The binder covers a patch of strands on a DUF695 domain-containing protein from Bacteroidota, together with the neighbouring loops and N-terminus. This surface mixes aromatic and aliphatic side chains with polar and acidic ones.

Target sequence: MSQYIDSYYLVENRTLEVINTFFSKYLPSGKEELAMDYPFPQYSDTPQTIYHSVKELLLYLGNNPDSEYIIYFKNKDELSEIKQIVLQYTDDGKLIFGVSSIGNDPSSSKSIQLFREIKNFLNSHNACATIEEPPPTNSLDFVDFCDERYRI

Starting nanobody (VHH): QVQLVESGGGSVQAGGSLRLSCAASGTTGSLEIFGWFRQAPGKEREGVAALTVFYGSAYYADSVKGRFTVSLDNAKNTVYLQMNSLKPEDTALYYCAATDYILHPDYLRRGYQYWGQGTQVTVSA

Predicted complex (target, then binder):
Amino acid sequence: MSQYIDSYYLVENRTLEVINTFFSKYLPSGKEELAMDYPFPQYSDTPQTIYHSVKELLLYLGNNPDSEYIIYFKNKDELSEIKQIVLQYTDDGKLIFGVSSIGNDPSSSKSIQLFREIKNFLNSHNACATIEEPPPTNSLDFVDFCDERYRI
Amino acid sequence: QVQLVESGGGSVQAGGSLRLSCAASGTTGSLEIFGWFRQAPGKEREGVAALTVFYGSAYYADSVKGRFTVSLDNAKNTVYLQMNSLKPEDTALYYCAATDYILHPDYLRRGYQYWGQGTQVTVSA
């Protein structure tokens, strides 16, 4: 069974350009979408809209700061240390990047180096690393969560 | 490619107990998280409990903390929900869910890949 270290990075800018730049850097071999359709609201039994491409959804979310959504991607490169990405769009117009990577010790120099690299790349001021401990999904509680835990 | 089948639902008087089972079959080796959800008539489906496969971390909705326990039998690929001190407001259709996502920002959110058909739990006063 593989172990994973999860890291989360809050960013203010949630435009499609930020997303595309991140994927070009860290998932250069491409990404797999897990969902085939993207209902909005995400968990509604009677969605107002169903997006049929992730690009359309990401563009909408970038232009609609009150909207929240969670989108999962797998790295197509099965040999990469980075396995999954989560995009968590907050209801106050921000974005939390979630990154799952192979590792069993978030305090190792390898894990800290990757964490710092991604944090600097995203220009994120509130970020943390965890093992099987999901942070809050809103930005204010997320900041408090990071301040109390795993300040690498 | 994953099938989830719930069982163990039924009727019970308030204060009673039930144990729900969820048998997973198919390509279950990649599953990372199991969840239990419920939906009462006229209400939205809500998360009840979740369990991670690797460390066995358990998460509960506030309304069930101390009364419900989630567990996993890896040998049988079966997750359980032990429900004690049942109340009439626990009456709902209970669903098992699972996902192979490593990251799940809120384990009690409905973003799971695989879902069972549900098993009814009815708690009478």

Residues are numbered sequentially along each chain, not by an antibody scheme. The complexes are models, and every binding outcome is predicted from them rather than measured. Each round compares one change to the binder with the parent, the best design so far.

## Round 1: Y59L

In CDR2, Y59 hydrogen-bonds to the backbone of target E132. For predicted binding, Y59L is neutral. Leucine makes no steady target contact, and binder R109 loses its hydrogen bond to target T137. Both bonds appear dispensable, but with no gain the parent stays.

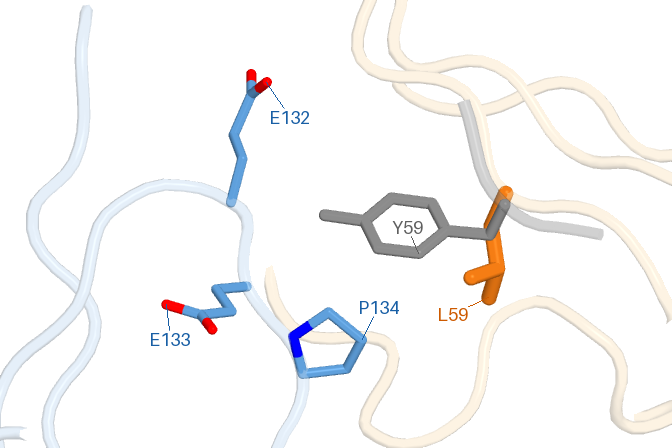
Y59L near target E132, E133 and P134, with the old side chain in gray, the new one in orange and target residues in blue. Dashes in these pictures mark polar contacts in a single prediction; the text goes by what most predictions agree on, which may be fewer bonds.

## Round 2: R109P

R109, in CDR3, lies against target Y43 and I70 and hydrogen-bonds to T137. The predicted effect of R109P is much weaker binding. The variant has no reliable placement on the target. Proline probably lacks the reach for these contacts and may also distort the loop.

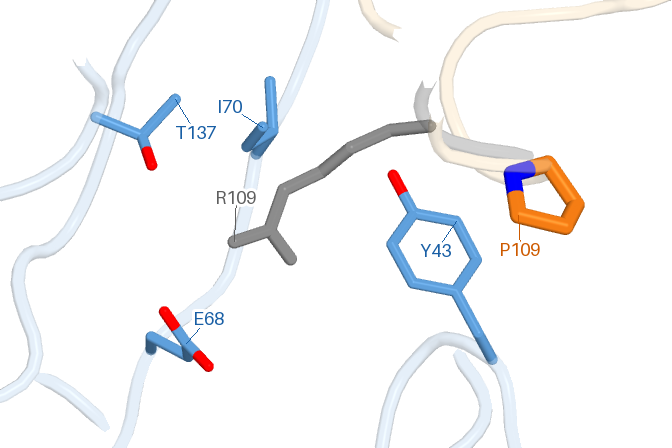
R109P, overlaid on the parent's pose, with target Y43, I70 and T137.

## Round 3: G111K

G111, also in CDR3, only grazes target Y43 and Y72. Against the parent, G111K is predicted to bind worse. No dependable pose emerges, perhaps because a side chain crowds this spot or restricts a backbone shape that glycine permits.

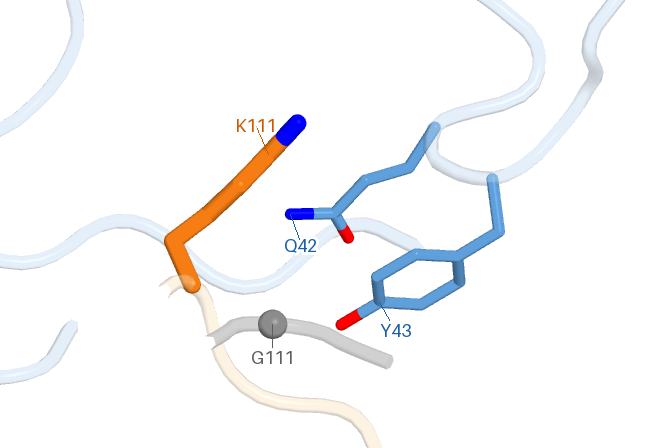
G111K beside target Q42 and Y43.

## Round 4: Y101D

The CDR3 residue Y101 rests against target L34, Y72, K74 and Q84. When Y101D is introduced, predicted binding declines sharply. The binder's position becomes uncertain. Despite the nearby lysine, a short, charged side chain seems a poor replacement for a ring covering hydrophobic surface.

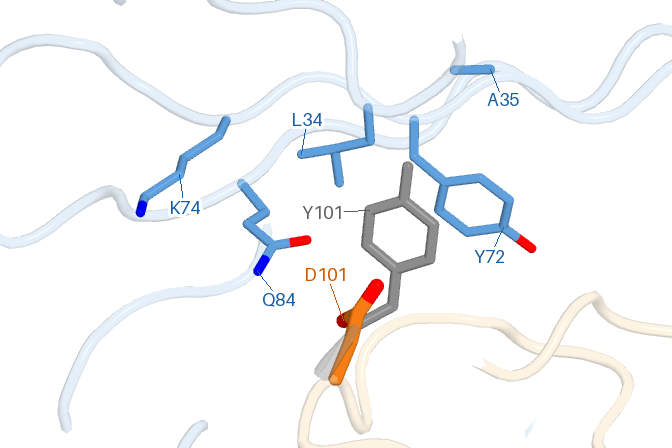
Y101D with target L34, Y72, K74 and Q84.

## Round 5: R110F

R110, in CDR3, packs against target Y43, hydrogen-bonds to its backbone and forms a salt bridge with target D45. The R110F variant is expected to bind less strongly than the parent. Its pose is unresolved, but phenylalanine can supply neither the charge nor a side-chain hydrogen bond, a plausible cause.

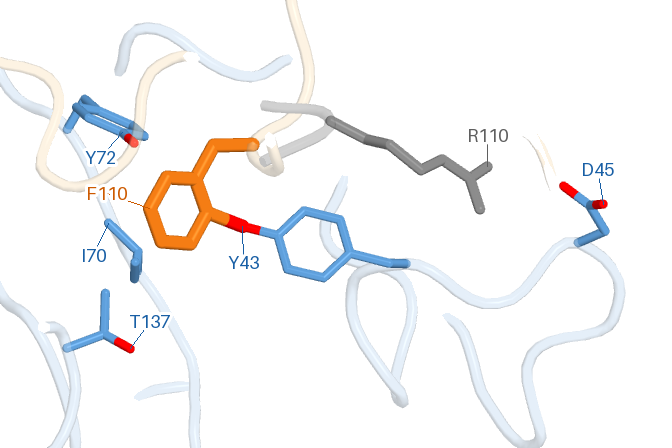
R110F near target Y43, D45 and Y72.

## Round 6: I102L

I102, in CDR3, contacts target Y4 and Q84 and makes a backbone hydrogen bond to Q84. For predicted binding, I102L is beneficial. Leucine keeps these interactions and adds target S100, while binder P105 trades contact with target V86 for T137. Moving the branch away from the backbone probably improves the fit against the strands. This variant becomes the parent.

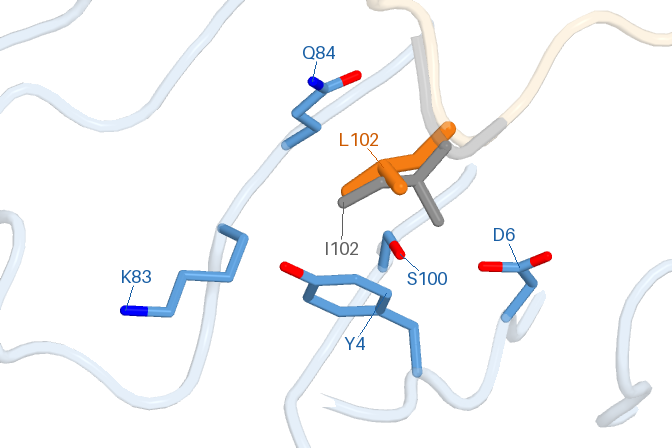
I102L among target Y4, Q84 and S100.

## Round 7: R109F

In the new parent, R109 packs against target Y43 alone. The expected effect of R109F is far weaker binding. The model yields no trustworthy pose. A ring might seem to suit a neighbouring tyrosine, but arginine's charge or flexible reach appears to matter more.

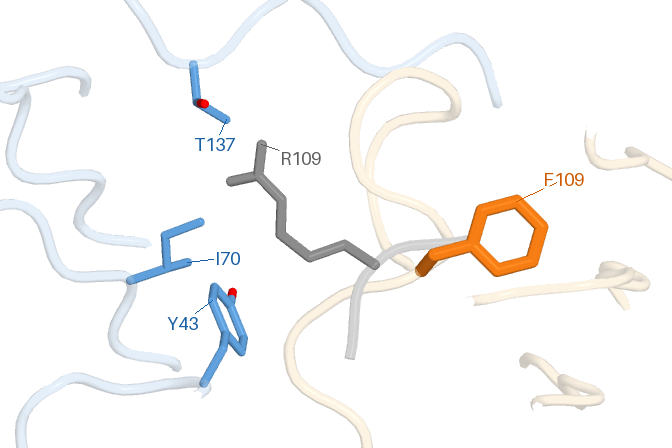
R109F, overlaid on the parent's pose, with target Y43, I70 and T137.

## Round 8: S57A

S57, in CDR2, hydrogen-bonds to target E132. Relative to the parent, S57A is computed to be about equivalent. Alanine merely brushes E132, which binder T52 also engages, so the serine's bond may be redundant. The parent is retained.

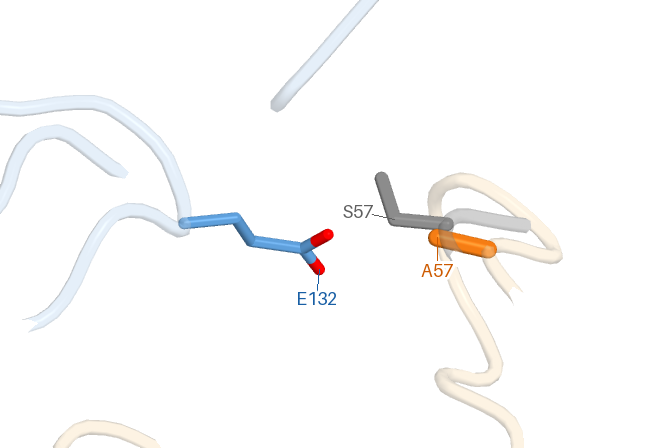
S57A beside target E132.

## Round 9: F54V

F54, in CDR2, lies against M1, S2 and Q3 at the target's N-terminus. When F54V is introduced, predicted binding improves greatly. Valine keeps M1 and Q3, loses S2 and reaches Y4. A compact hydrophobic group may let this end of the target settle closer, although so modest a shift hardly explains the size of the gain. The parent now carries F54V/I102L.

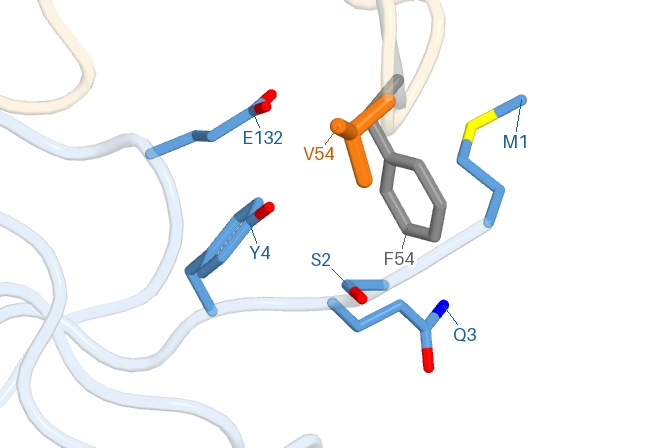
F54V with target M1, S2, Q3 and Y4.

## Round 10: L108H

L108, in CDR3, has no persistent contact with the target. The L108H variant is predicted to bind much less strongly than the parent. It adopts no convincing pose, and target contacts offer no explanation. Leucine may support the loop from within the binder.

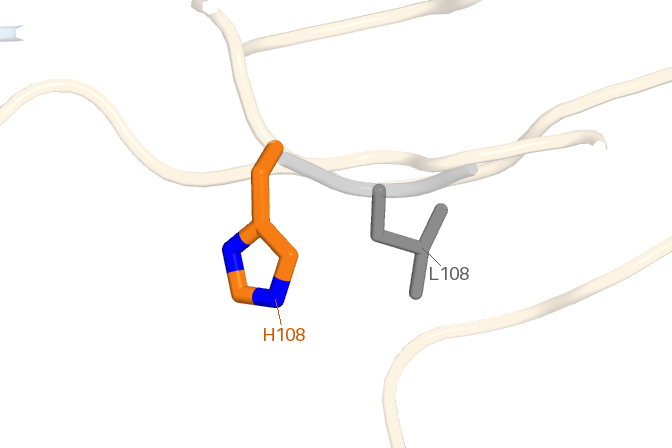
L108H, overlaid on the parent's pose, with no target residue close enough to draw.

## Round 11: H104W

H104, in CDR3, only skims target Y72 and P134 in this parent. For predicted binding, H104W is strongly detrimental. Tryptophan packs against Y72, and binder L103 gains a backbone hydrogen bond to Y72 but loses contact with target I85. The larger ring may displace the loop, costing more than the new contacts return.

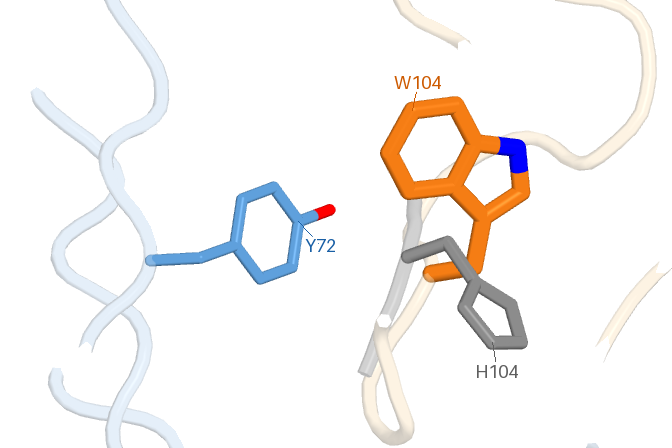
H104W beside target Y72.

## Round 12: G111L

G111 now makes only glancing contact with target Y43. The computed effect of G111L is much weaker binding. As with lysine, no reliable pose is found. That both charged and hydrophobic replacements fare badly suggests a need for glycine's small size or backbone freedom.

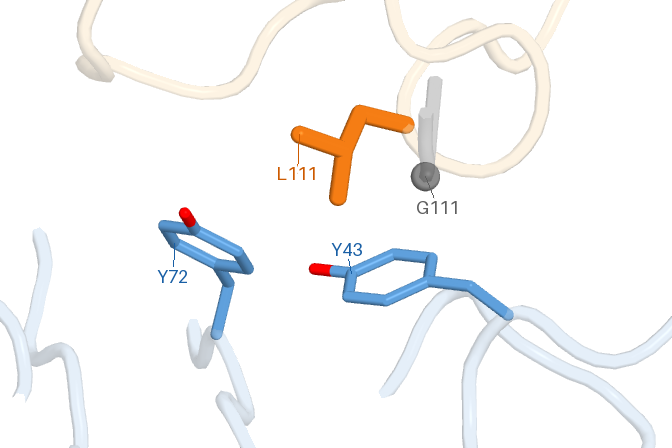
G111L near target Y43 and Y72.

## Round 13: Y101F

Y101 now rests on target L34 and Y72. Against the parent, Y101F is predicted to bind worse. Phenylalanine keeps both contacts and adds target F73 and K74. Binder D100 gains a salt bridge with K74, while binder Q113 loses its hydrogen bond to the L34 backbone. The hydroxyl may help position the ring, although the contacts do not clearly account for the decline.

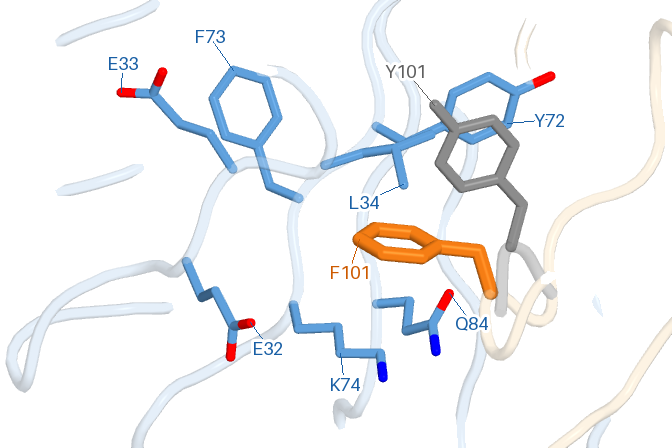
Y101F among target L34, Y72, F73 and K74.

## Round 14: R109K

R109 still lies against target Y43. When R109K is introduced, predicted binding declines, though less than with proline or phenylalanine. Lysine preserves the Y43 contact. A long, positive side chain thus seems to meet part of the requirement, with arginine's flat guanidinium group perhaps better suited to the ring.

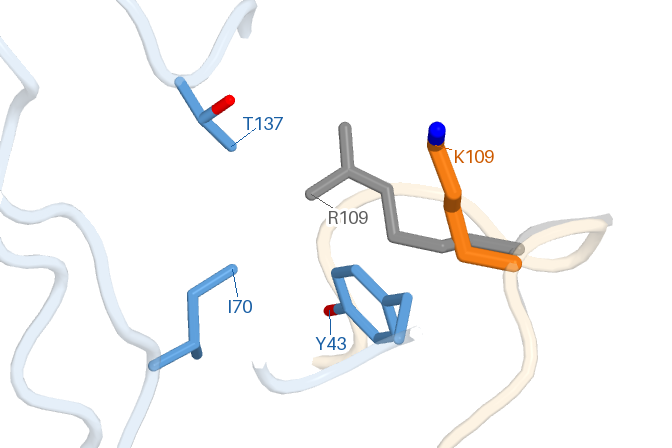
R109K with target Y43, I70 and T137.

## Round 15: L102P

L102 contacts target Y4, Q84 and S100, with a backbone hydrogen bond to Q84. The L102P variant is expected to bind far less strongly than the parent. Proline keeps the packing but loses the bond. Elsewhere, binder V54 leaves target Y4, binder P105 exchanges target T137 for Q88, and binder Q113 loses its bond to target L34. Proline's rigid backbone, which lacks an amide hydrogen, probably unseats the loop.

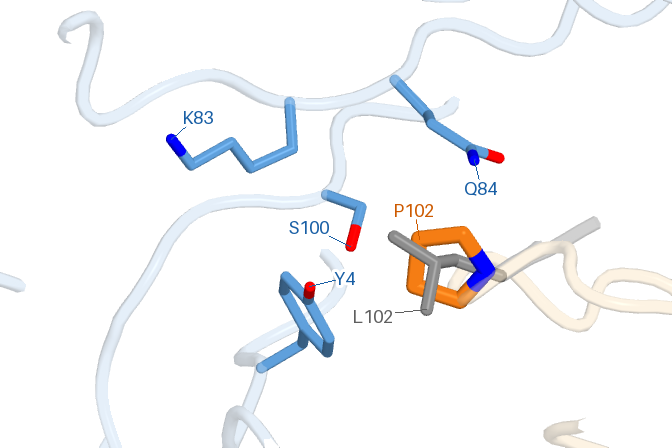
L102P among target Y4, Q84 and S100.

## Round 16: R110K

R110 retains its packing and hydrogen bond with target Y43 and its salt bridge with target D45. For predicted binding, R110K is beneficial. Lysine preserves all three, and the binder's framework residues E44 and R45 gain hydrogen bonds with target D45, while binder Y59 loses its bond to target E132. The slimmer cation may let the framework approach this loop. The change is carried forward.

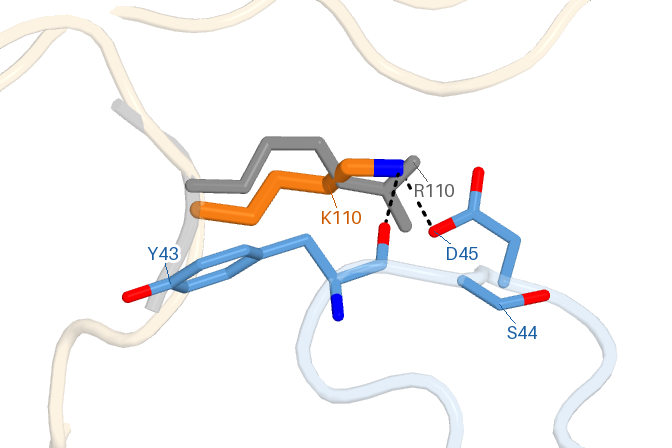
R110K beside target Y43, S44 and D45.

## Round 17: Y101F

In the parent carrying K110, Y101 again contacts target L34 and Y72. The predicted effect of Y101F is weaker binding. This time phenylalanine simply keeps the same two partners, so the contacts leave the loss unexplained. Its recurrence in two backgrounds nevertheless suggests that the hydroxyl matters.

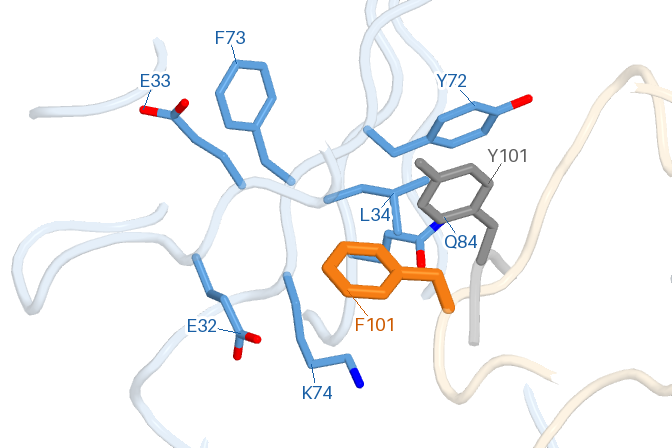
Y101F with target L34, Y72 and K74.

## Round 18: H104G

H104 remains in marginal contact with target Y72 and P134. Compared with the parent, H104G is predicted to bind far worse. Glycine only brushes target Y8, P134 and P135. Binder Y59 and P105 gain contacts, but binder R45 loses its salt bridge and packing with target D45, and binder Y55 leaves target Q3. Since both enlarging and removing the side chain are costly, histidine may set the shape of the loop.

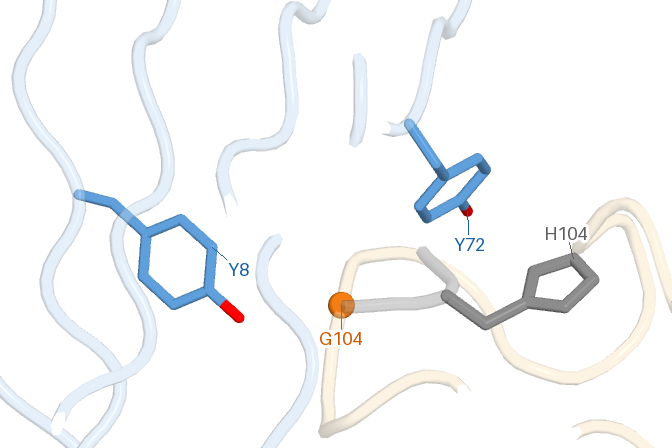
H104G near target Y8 and Y72.

## The resulting design

The best design is F54V/I102L/R110K, from round 16. It has a confidently modelled interface and is predicted to bind far better than the starting nanobody.

Final sequence: QVQLVESGGGSVQAGGSLRLSCAASGTTGSLEIFGWFRQAPGKEREGVAALTVVYGSAYYADSVKGRFTVSLDNAKNTVYLQMNSLKPEDTALYYCAATDYLLHPDYLRKGYQYWGQGTQVTVSA

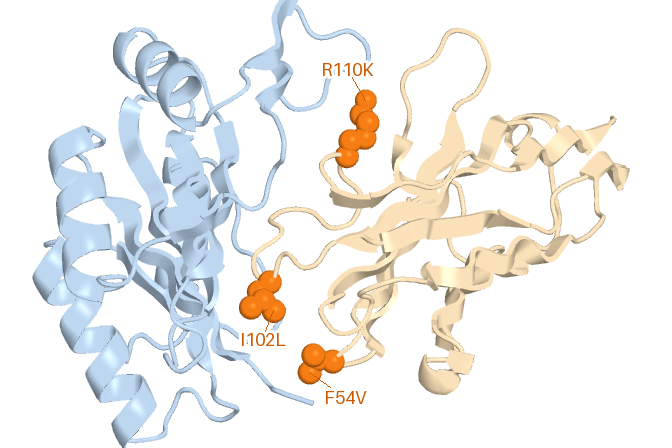
The final complex, with the target in pale blue, the binder in pale orange and the side chains that differ from the start as orange spheres.

## What the target favors

On the target's strands, the predictions favor a CDR3 with tyrosine at 101 against L34 and Y72, and leucine at 102 against Y4 and S100, its backbone bonded to Q84. Binder L103, never varied, lies among target Y8, V86 and their neighbours. Around target Y43 and D45, the predictions favor long, positive side chains, specifically arginine at binder position 109 and lysine at 110. At the target's N-terminus, they prefer compact valine to phenylalanine at binder position 54, whereas the hydrogen bonds from binder S57 and Y59 to target E132 each appear expendable.

The modelled outcomes argue against proline at binder positions 102 and 109, phenylalanine at 109 and 110, and loss of the ring or hydroxyl at 101. They also favor keeping binder H104, L108 and G111, which have little contact with the target yet tolerate none of the replacements tried.